The target was a TRAF1-6 MATH domain-containing protein from Rhipicephalus.

Target sequence: MFPGPYRAASKAGVFIGMLAFYDIYAKHELLTKDSDLEYIAVHGTVGGYAIYVDCWLQREDNGEDTVHFSPRLCGGEWDHYLQWPFSKKITVIVTHLTNSEKDIRLPMKEVSGHDYIKKPDSASCNLPVDSEDVKWKDLELNGFIVNKTLYVNIEFE

Starting nanobody, numbered sequentially along the chain: EVQLVESGGGLVQPGGSLRLSCAASGRTSSIRFMGWFRQAPGQEREFVALIFRSDVSTDYSDSAKGRFTISRDNAKNTVYLQMNSLKPEDTGVYFCAAQLVRESNYLYWGQGTQVTVSS

Here is the predicted structure of the unmutated complex.
């Protein structure tokens, strides 16, 4: 029995939500020396918070490709009922569909500041926070991409 | 690294309009957002508007909402600030700014363009 793309919250007060980045090979194929950055953007909700996450694919000068994620809080319909400023730790969990022990936890490089954690305006998103990188080759060779799709779970602790 | 060049500033009467432009060159594929800040004499630079590259979402300061519109021409790596219903309080030097992916604590700045609103 495979664990699949969803992860459960580890304890009370932790929120988690799954996002899927479809057609990721189509974006990866666009990387060249002259066009060395591509992205897929996905909206979702975690614990009632509206979020927008970019999955960035970058070709480094040495020819190696890397992946990282940039979550940001966006205006959502439940913002009136939620805690502001935002106070939880964000973790991106690159999700392995057949072996959850292979999941990759990516911490954020920077975590605080008013422009990242404020209540957003209804038509706006806050500034993003960048995750640490992971190598594209590691994702591809270790079976993280299934049916051209990369799955992550966003955890708010 | 990116270079930013502003244009479109000038003298205008209260209630008038101006359109500012900012052309980006260099590693423009790495731009996360572009935006506008302004600085009146003796004051700190203040945020006016920004636009994200990835989803074209925008954000505005309270003083800009309803009067200013930021937009982007992806083909030319250029952002625009349409300023309507200008007031003397809008007078200042307007700077284009950009943030690059992976350089989240650093903004690139243009040289600025003067906007003067007076009768």
């Amino acid at each position: 029995m495979f664990p699949g793309p969803y992860r459960a919250a580890s304890k009370a007060g932790v929120f988690i939500g799954m996002l899927a980045f479809y057609d990721i090979y189509a974006k990866h194929e666009l990387l060249t020396k002259d066009s060395d950055l591509e992205y897929i953007a996905v909206h979702g909700t975690v614990g009632g918070y509206a979020i927008y996450v970019d999955c960035w694919l970058q070709r480094e000068d040495n020819g190696e490709d890397t992946v990282h994620f940039s979550p940001r809080l966006c205006g959502g319909e439940w913002d009136h009922y939620l805690q502001w400023p935002f106070s939880k730790k964000i973790t991106v969990i690159v999700t392995h569909l057949t072996n959850s022990e292979k999941d990759i936890r990516l911490p954020m490089k920077e975590v605080s500041g008013h422009d990242y954690i404020k209540k957003p305006d209804s038509a706006s998103c806050n500034l993003p926070v960048d995750s640490e990188d992971v190598k594209w080759k590691d994702l591809e060779l270790n079976g993280f991409i299934v049916n051209k799709t990369l799955y992550v779970n966003i955890e708010f602790e | 690294e990116v270079q930013l060049v502003e244009s479109g500033g000038g003298l205008v009467q209260p209630g008038g309009s101006l359109r500012l432009s900012c052309a980006a060159s260099g590693r423009t594929s790495s731009i996360r957002f572009m935006g506008w800040f302004r600085q009146a004499p003796g004051q700190e630079r203040e945020f006016v508007a920004l636009i994200f590259r990835s989803d074209v979402s925008t954000d505005y300061s309270d003083s800009a909402k309803g009067r200013f519109t930021i937009s982007r021409d992806n083909a030319k790596n250029t952002v625009y600030l349409q300023m309507n219903s200008l007031k003397p309080e809008d007078t200042g030097v307007y700077f284009c700014a950009a943030q690059l992916v992976r350089e989240s604590n650093y903004l690139y700045w243009g040289q600025g363009t003067q906007v003067t609103v007076s009768s």

All structures and effects described here came from computer prediction, and none has been confirmed by experiment.

The first variant, R102K in the nanobody's CDR3, left predicted affinity about the same. Lysine kept arginine's positive charge, but neither design had a reliable modelled pose, so there were no contacts to compare. The starting design remained the baseline.

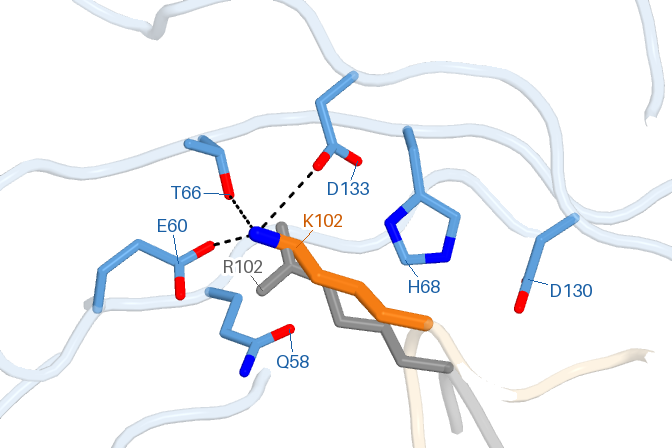
R102K near target Glu60, Asp130 and Asp133, with the old side chain in gray, the new one in orange and target residues in blue. These views use one predicted model apiece and draw its polar contacts as dashes; the text goes by what most predictions agree on, which may be fewer bonds.

R102H ranked lower and was dropped. Histidine is shorter than arginine and mostly neutral, but with the pose still uncertain, the decline could not be traced to any interaction.

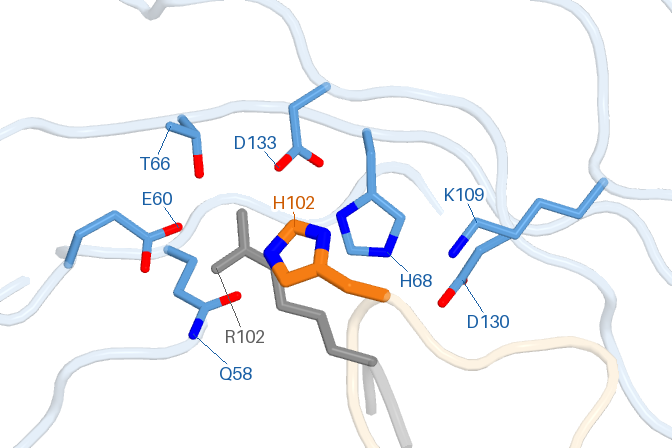
R102H with target Gln58, Glu60, His68 and Asp133.

V101L, one position earlier in CDR3, was predicted to diminish binding. Leucine added a carbon and moved the branch point away from the backbone. Again there was no dependable pose to explain the result, and valine stayed.

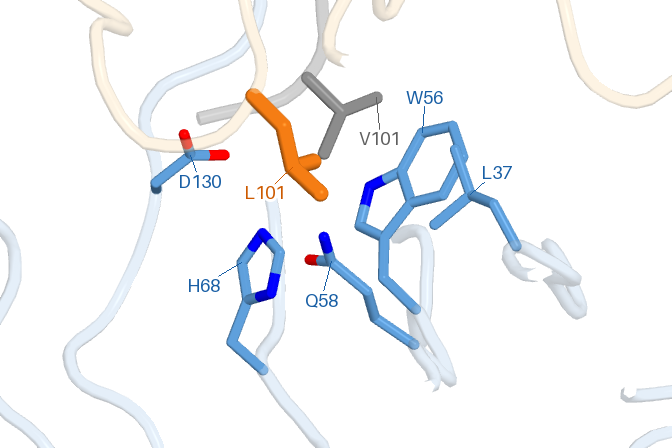
V101L with target Leu37, Trp56 and His68.

S29N+D55E made little difference to the ranking. These edits lengthened a polar side chain in CDR1 and an acidic one in CDR2. The nanobody still had no well-defined placement, and neither edit was kept.

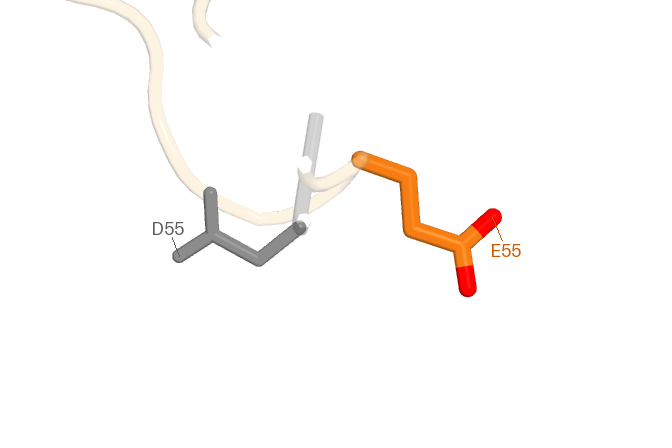
D55E, with the old binder laid onto the new pose and no target residue close enough to be drawn.

S30Y+L100K was predicted to boost binding greatly and became the baseline. A credible pose now emerged. In CDR1, the nanobody's Tyr30 lay against target Asp36, Leu37 and Gln58 and hydrogen-bonded to the backbone of Arg59, while its Lys100 in CDR3 made no consistent target contact. Tyrosine offers a broad ring and a far-reaching hydroxyl, making it the more obvious explanation. However, the edits arrived together, and an indirect effect of Lys100 on its loop could not be excluded.

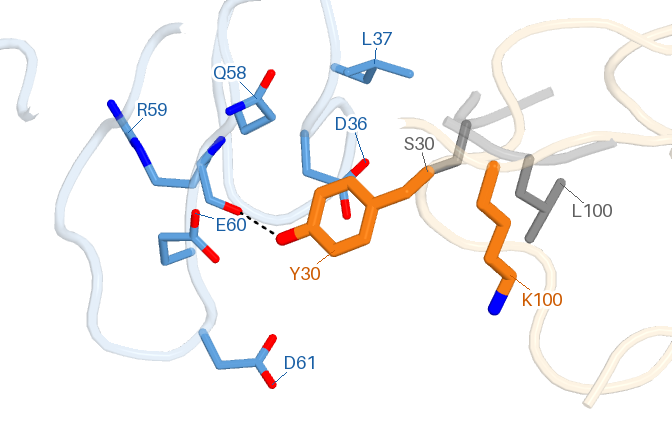
S30Y+L100K with target Asp36, Leu37, Gln58 and Arg59.

On this new baseline, R102K was expected to hurt, and it was not kept. The nanobody's Arg102 had formed salt bridges with target Glu60 and Asp133, hydrogen-bonded to Thr66 and rested against Gln58. Lysine preserved both salt bridges and added some contacts, although the nanobody's Tyr30 lost its packing against target Leu37. The local contacts did not readily explain the decline.

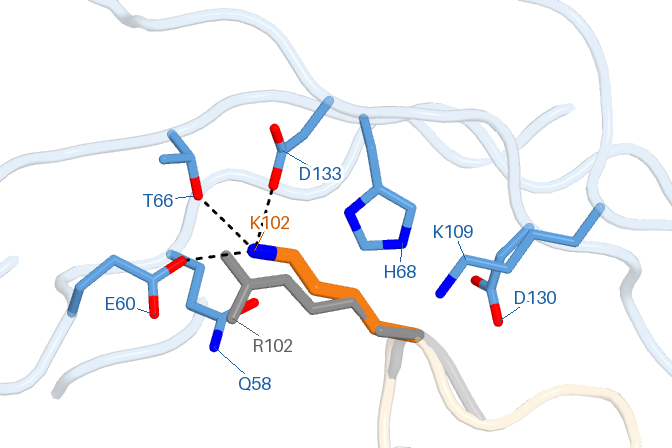
R102K with target Gln58, Glu60, Thr66 and Asp133.

With Y30A+R102Y, predicted affinity decreased sharply and the pose was no longer reliable. Alanine removed the ring that had covered target Leu37 and its neighbors, while tyrosine removed the charge that had paired with target Glu60 and Asp133. Either loss could have been responsible, and both edits were discarded.

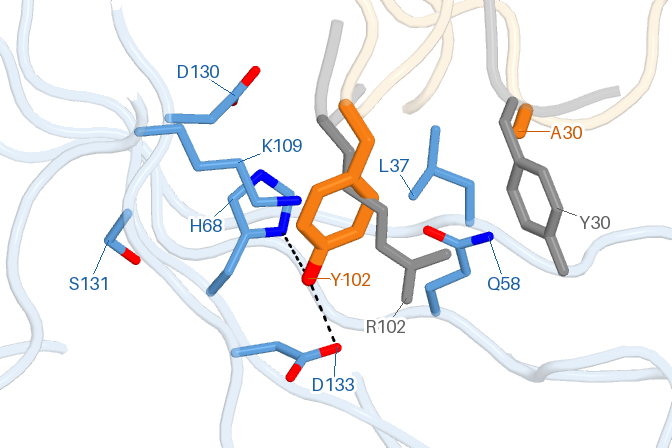
Y30A+R102Y with target Leu37, Gln58, His68 and Asp133.

D55V+V101Q ranked far lower, leaving the baseline unchanged. The nanobody's Asp55 had hydrogen-bonded to target Tyr39 and packed against it; valine still packed there but could bond only through its backbone. Gln101 kept the former valine's contacts with target Leu37, Trp56 and His68 and added a hydrogen bond to His68. Elsewhere, nanobody Phe52 lost contact with target Tyr39, as did nanobody Arg102 with target Gln58. Putting a polar amide against a largely nonpolar patch may have been costly, but the two edits were not tested separately.

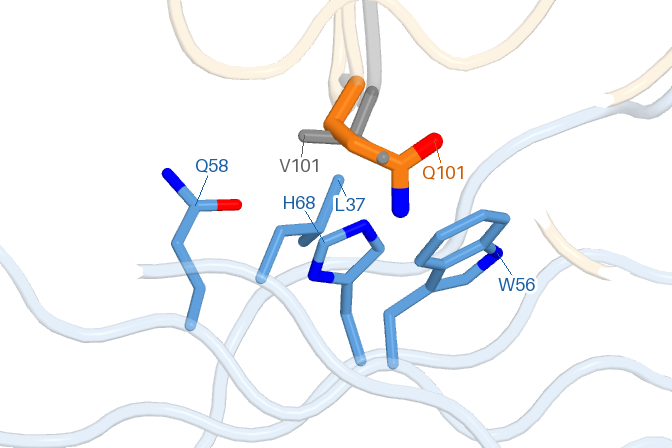
V101Q with target Leu37, Trp56, Gln58 and His68.

S54N in CDR2 was predicted to be advantageous and was carried forward. Serine had only grazed target Glu38, and the longer asparagine brushed both Glu38 and Leu37. Such light contacts offered no clear reason for the gain.

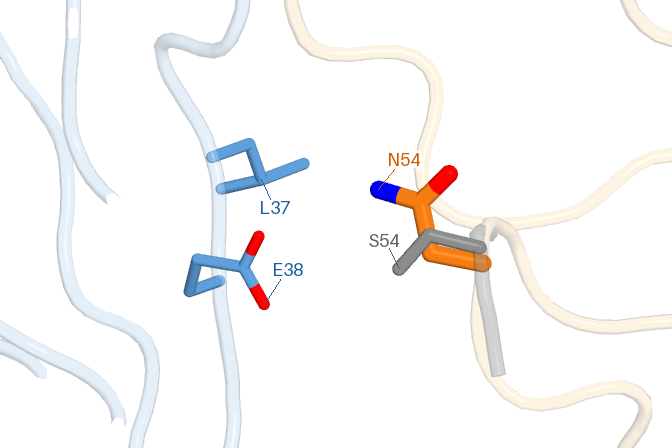
S54N with target Leu37 and Glu38.

With Asn54 in the baseline, R102K was predicted to be tolerated, ranking about level. Lysine again retained the salt bridges to target Glu60 and Asp133, and it hydrogen-bonded to Gln58 and Thr66. Nanobody Tyr30 gained a hydrogen bond to target Asp61 and nanobody Asn54 gained packing against target Tyr39, while nanobody Arg32 lost its bond to target Ser70. Arginine stayed. Across these comparisons, lysine could supply the charge but never outranked it.

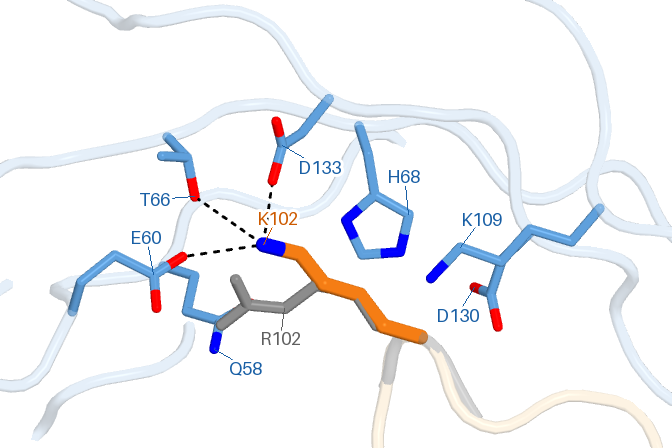
R102K with target Glu60, Thr66, His68 and Asp133.

Y30V+R102N was predicted to be severely damaging and was rejected. Valine only skimmed target Asp36, Leu37 and Gln58 and lost tyrosine's bond to the Arg59 backbone. Asparagine hydrogen-bonded to target Lys109 and Asp133 but could form neither of arginine's salt bridges. The nanobody's CDR2 also lost contacts with target Tyr39 and Trp56, and new interactions elsewhere, including a salt bridge from nanobody Arg27 to target Asp61, did not compensate. The result suggested that the ring at position 30, the charge at 102, or both mattered.

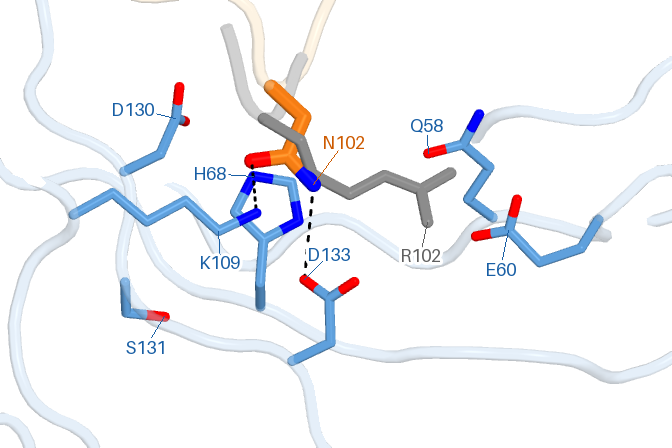
R102N with target Glu60, Lys109, Asp130 and Asp133.

R32F in CDR1 caused a large decrease in predicted affinity and was discarded. The nanobody's Arg32 had packed against target Trp56 and Pro128, hydrogen-bonded to Ser70 and formed a salt bridge with Asp130. Phenylalanine offered a packing surface but neither polar interaction, and the pose became uncertain. Bulk alone was apparently not enough here.

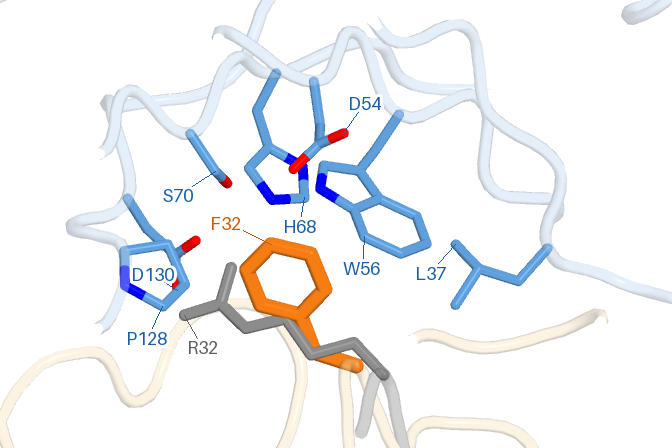
R32F with target Trp56, Ser70, Pro128 and Asp130.

D59A+E103K was expected to hurt substantially, so the baseline stood. The nanobody's Asp59 had formed a salt bridge with target Arg72, whereas alanine made only faint contact with Ser124 and Cys125. In CDR3, Glu103 had hydrogen-bonded through its backbone to target Asp130, which lysine hardly reached despite its complementary charge. Nanobody Asp62 also lost its bonds to target Asp121 and Ser122. Both regions were disturbed, and the cost could not be assigned to one edit.

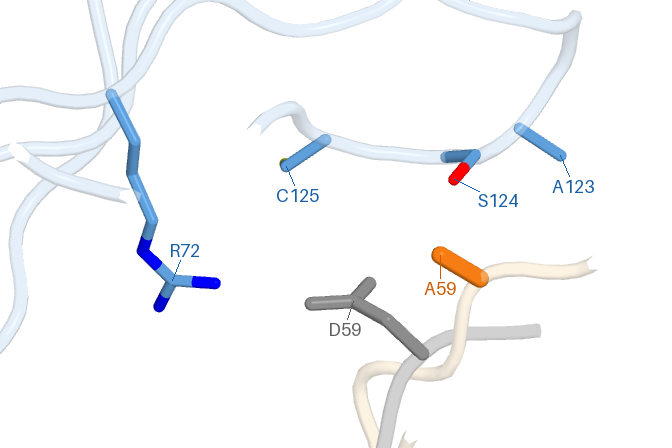
D59A with target Arg72, Ser124 and Cys125.

N54R ranked lower and was not adopted. In place of asparagine's light contacts, arginine made a salt bridge with target Glu38 and a hydrogen bond to Ser35, but nanobody Arg32 lost its bond to target Ser70. That same loss had accompanied R102K without a penalty, so it was not a sufficient explanation. A new salt bridge did not guarantee a better design, perhaps because exposed charges already interact well with water.

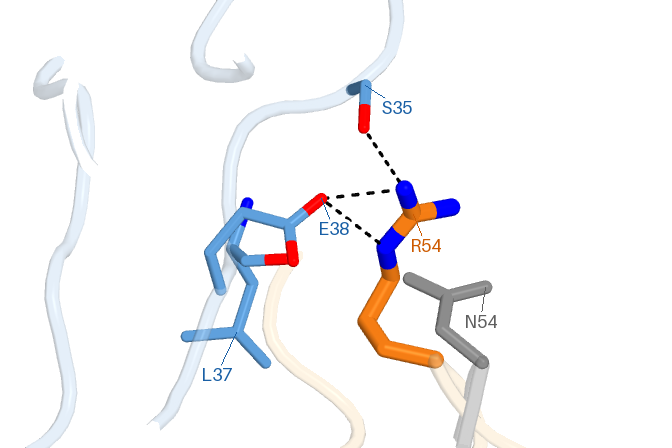
N54R with target Ser35, Leu37 and Glu38.

R32Q was predicted to diminish binding greatly, and arginine was retained. Glutamine could still donate hydrogen bonds, but it was shorter and uncharged, and no trustworthy pose remained. Together with R32F, this suggested that the site needed arginine's combination of length for packing against target Trp56 and positive charge for Asp130.

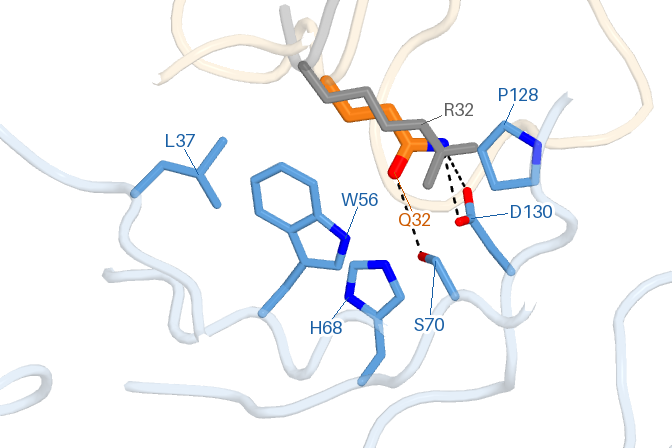
R32Q with target Trp56, Ser70, Pro128 and Asp130.

F52Y in CDR2 increased predicted affinity and became the baseline. Phenylalanine had packed against target Tyr39, Trp56 and Arg72, and tyrosine kept the latter two contacts. Nanobody Asp59 gained packing against target Cys125, while nanobody Asp62 gave up hydrogen bonds to target Asp121 and Ser122. The added hydroxyl may have suited the polar surroundings of target Arg72, but it formed no identified hydrogen bond, so the cause remained unclear.

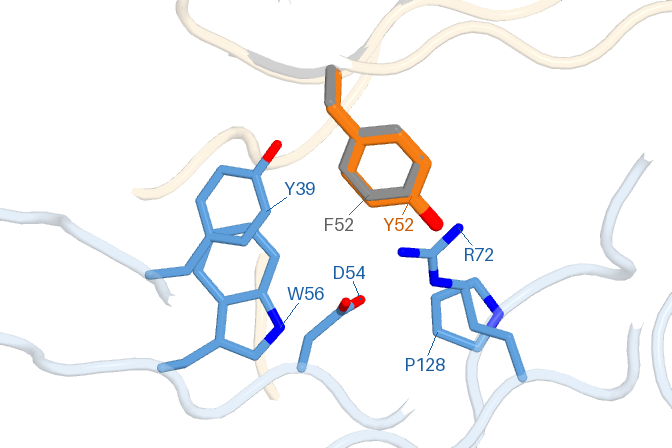
F52Y with target Tyr39, Asp54, Trp56 and Arg72.

The best design overall carried S30Y+F52Y+S54N+L100K. It ranked far higher than the start and had a confidently predicted interface.

Final sequence: EVQLVESGGGLVQPGGSLRLSCAASGRTSYIRFMGWFRQAPGQEREFVALIYRNDVSTDYSDSAKGRFTISRDNAKNTVYLQMNSLKPEDTGVYFCAAQKVRESNYLYWGQGTQVTVSS

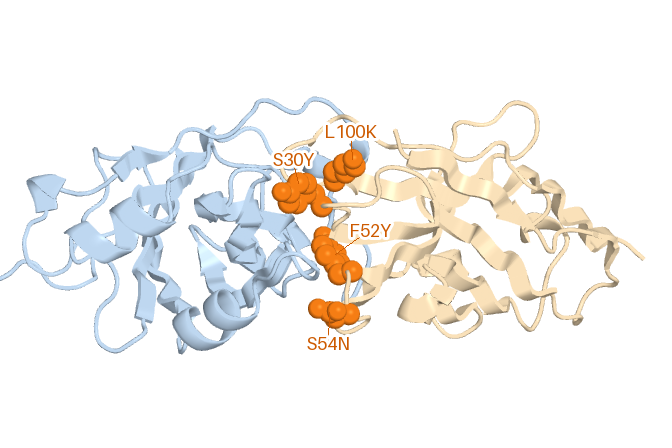
The whole final complex, with the target in pale blue, the binder in pale orange and the side chains that differ from the start as orange spheres.

For this target, the predictions favored nonpolar packing around Leu37 and Trp56, combined with positive charges facing nearby acidic residues. The clearest requirement was nanobody Arg32, which packed against target Trp56 and paired with Asp130. Nanobody position 102 appeared best served by a long, positive side chain facing target Glu60 and Asp133, with arginine the safer choice. The favored packing residues on the nanobody were Tyr30 over target Leu37 and Gln58, Tyr52 against target Trp56 and Arg72, and a compact Val101 against target Leu37, Trp56 and His68. At the periphery, nanobody position 54 did best with a modest, neutral asparagine. Further modelled support came from nanobody residues 59, 60 and 62 along the target's Asp121 to Cys125 loop, and from hydrogen bonds between nanobody residues 102 to 104 and target Asp130.

The predictions argued against phenylalanine or glutamine at nanobody position 32 and arginine at 54. On the weaker evidence of paired edits, they also discouraged shrinking Tyr30, neutralizing Arg102, making Val101 polar, or replacing the nanobody's acidic residues at 55, 59 and 103.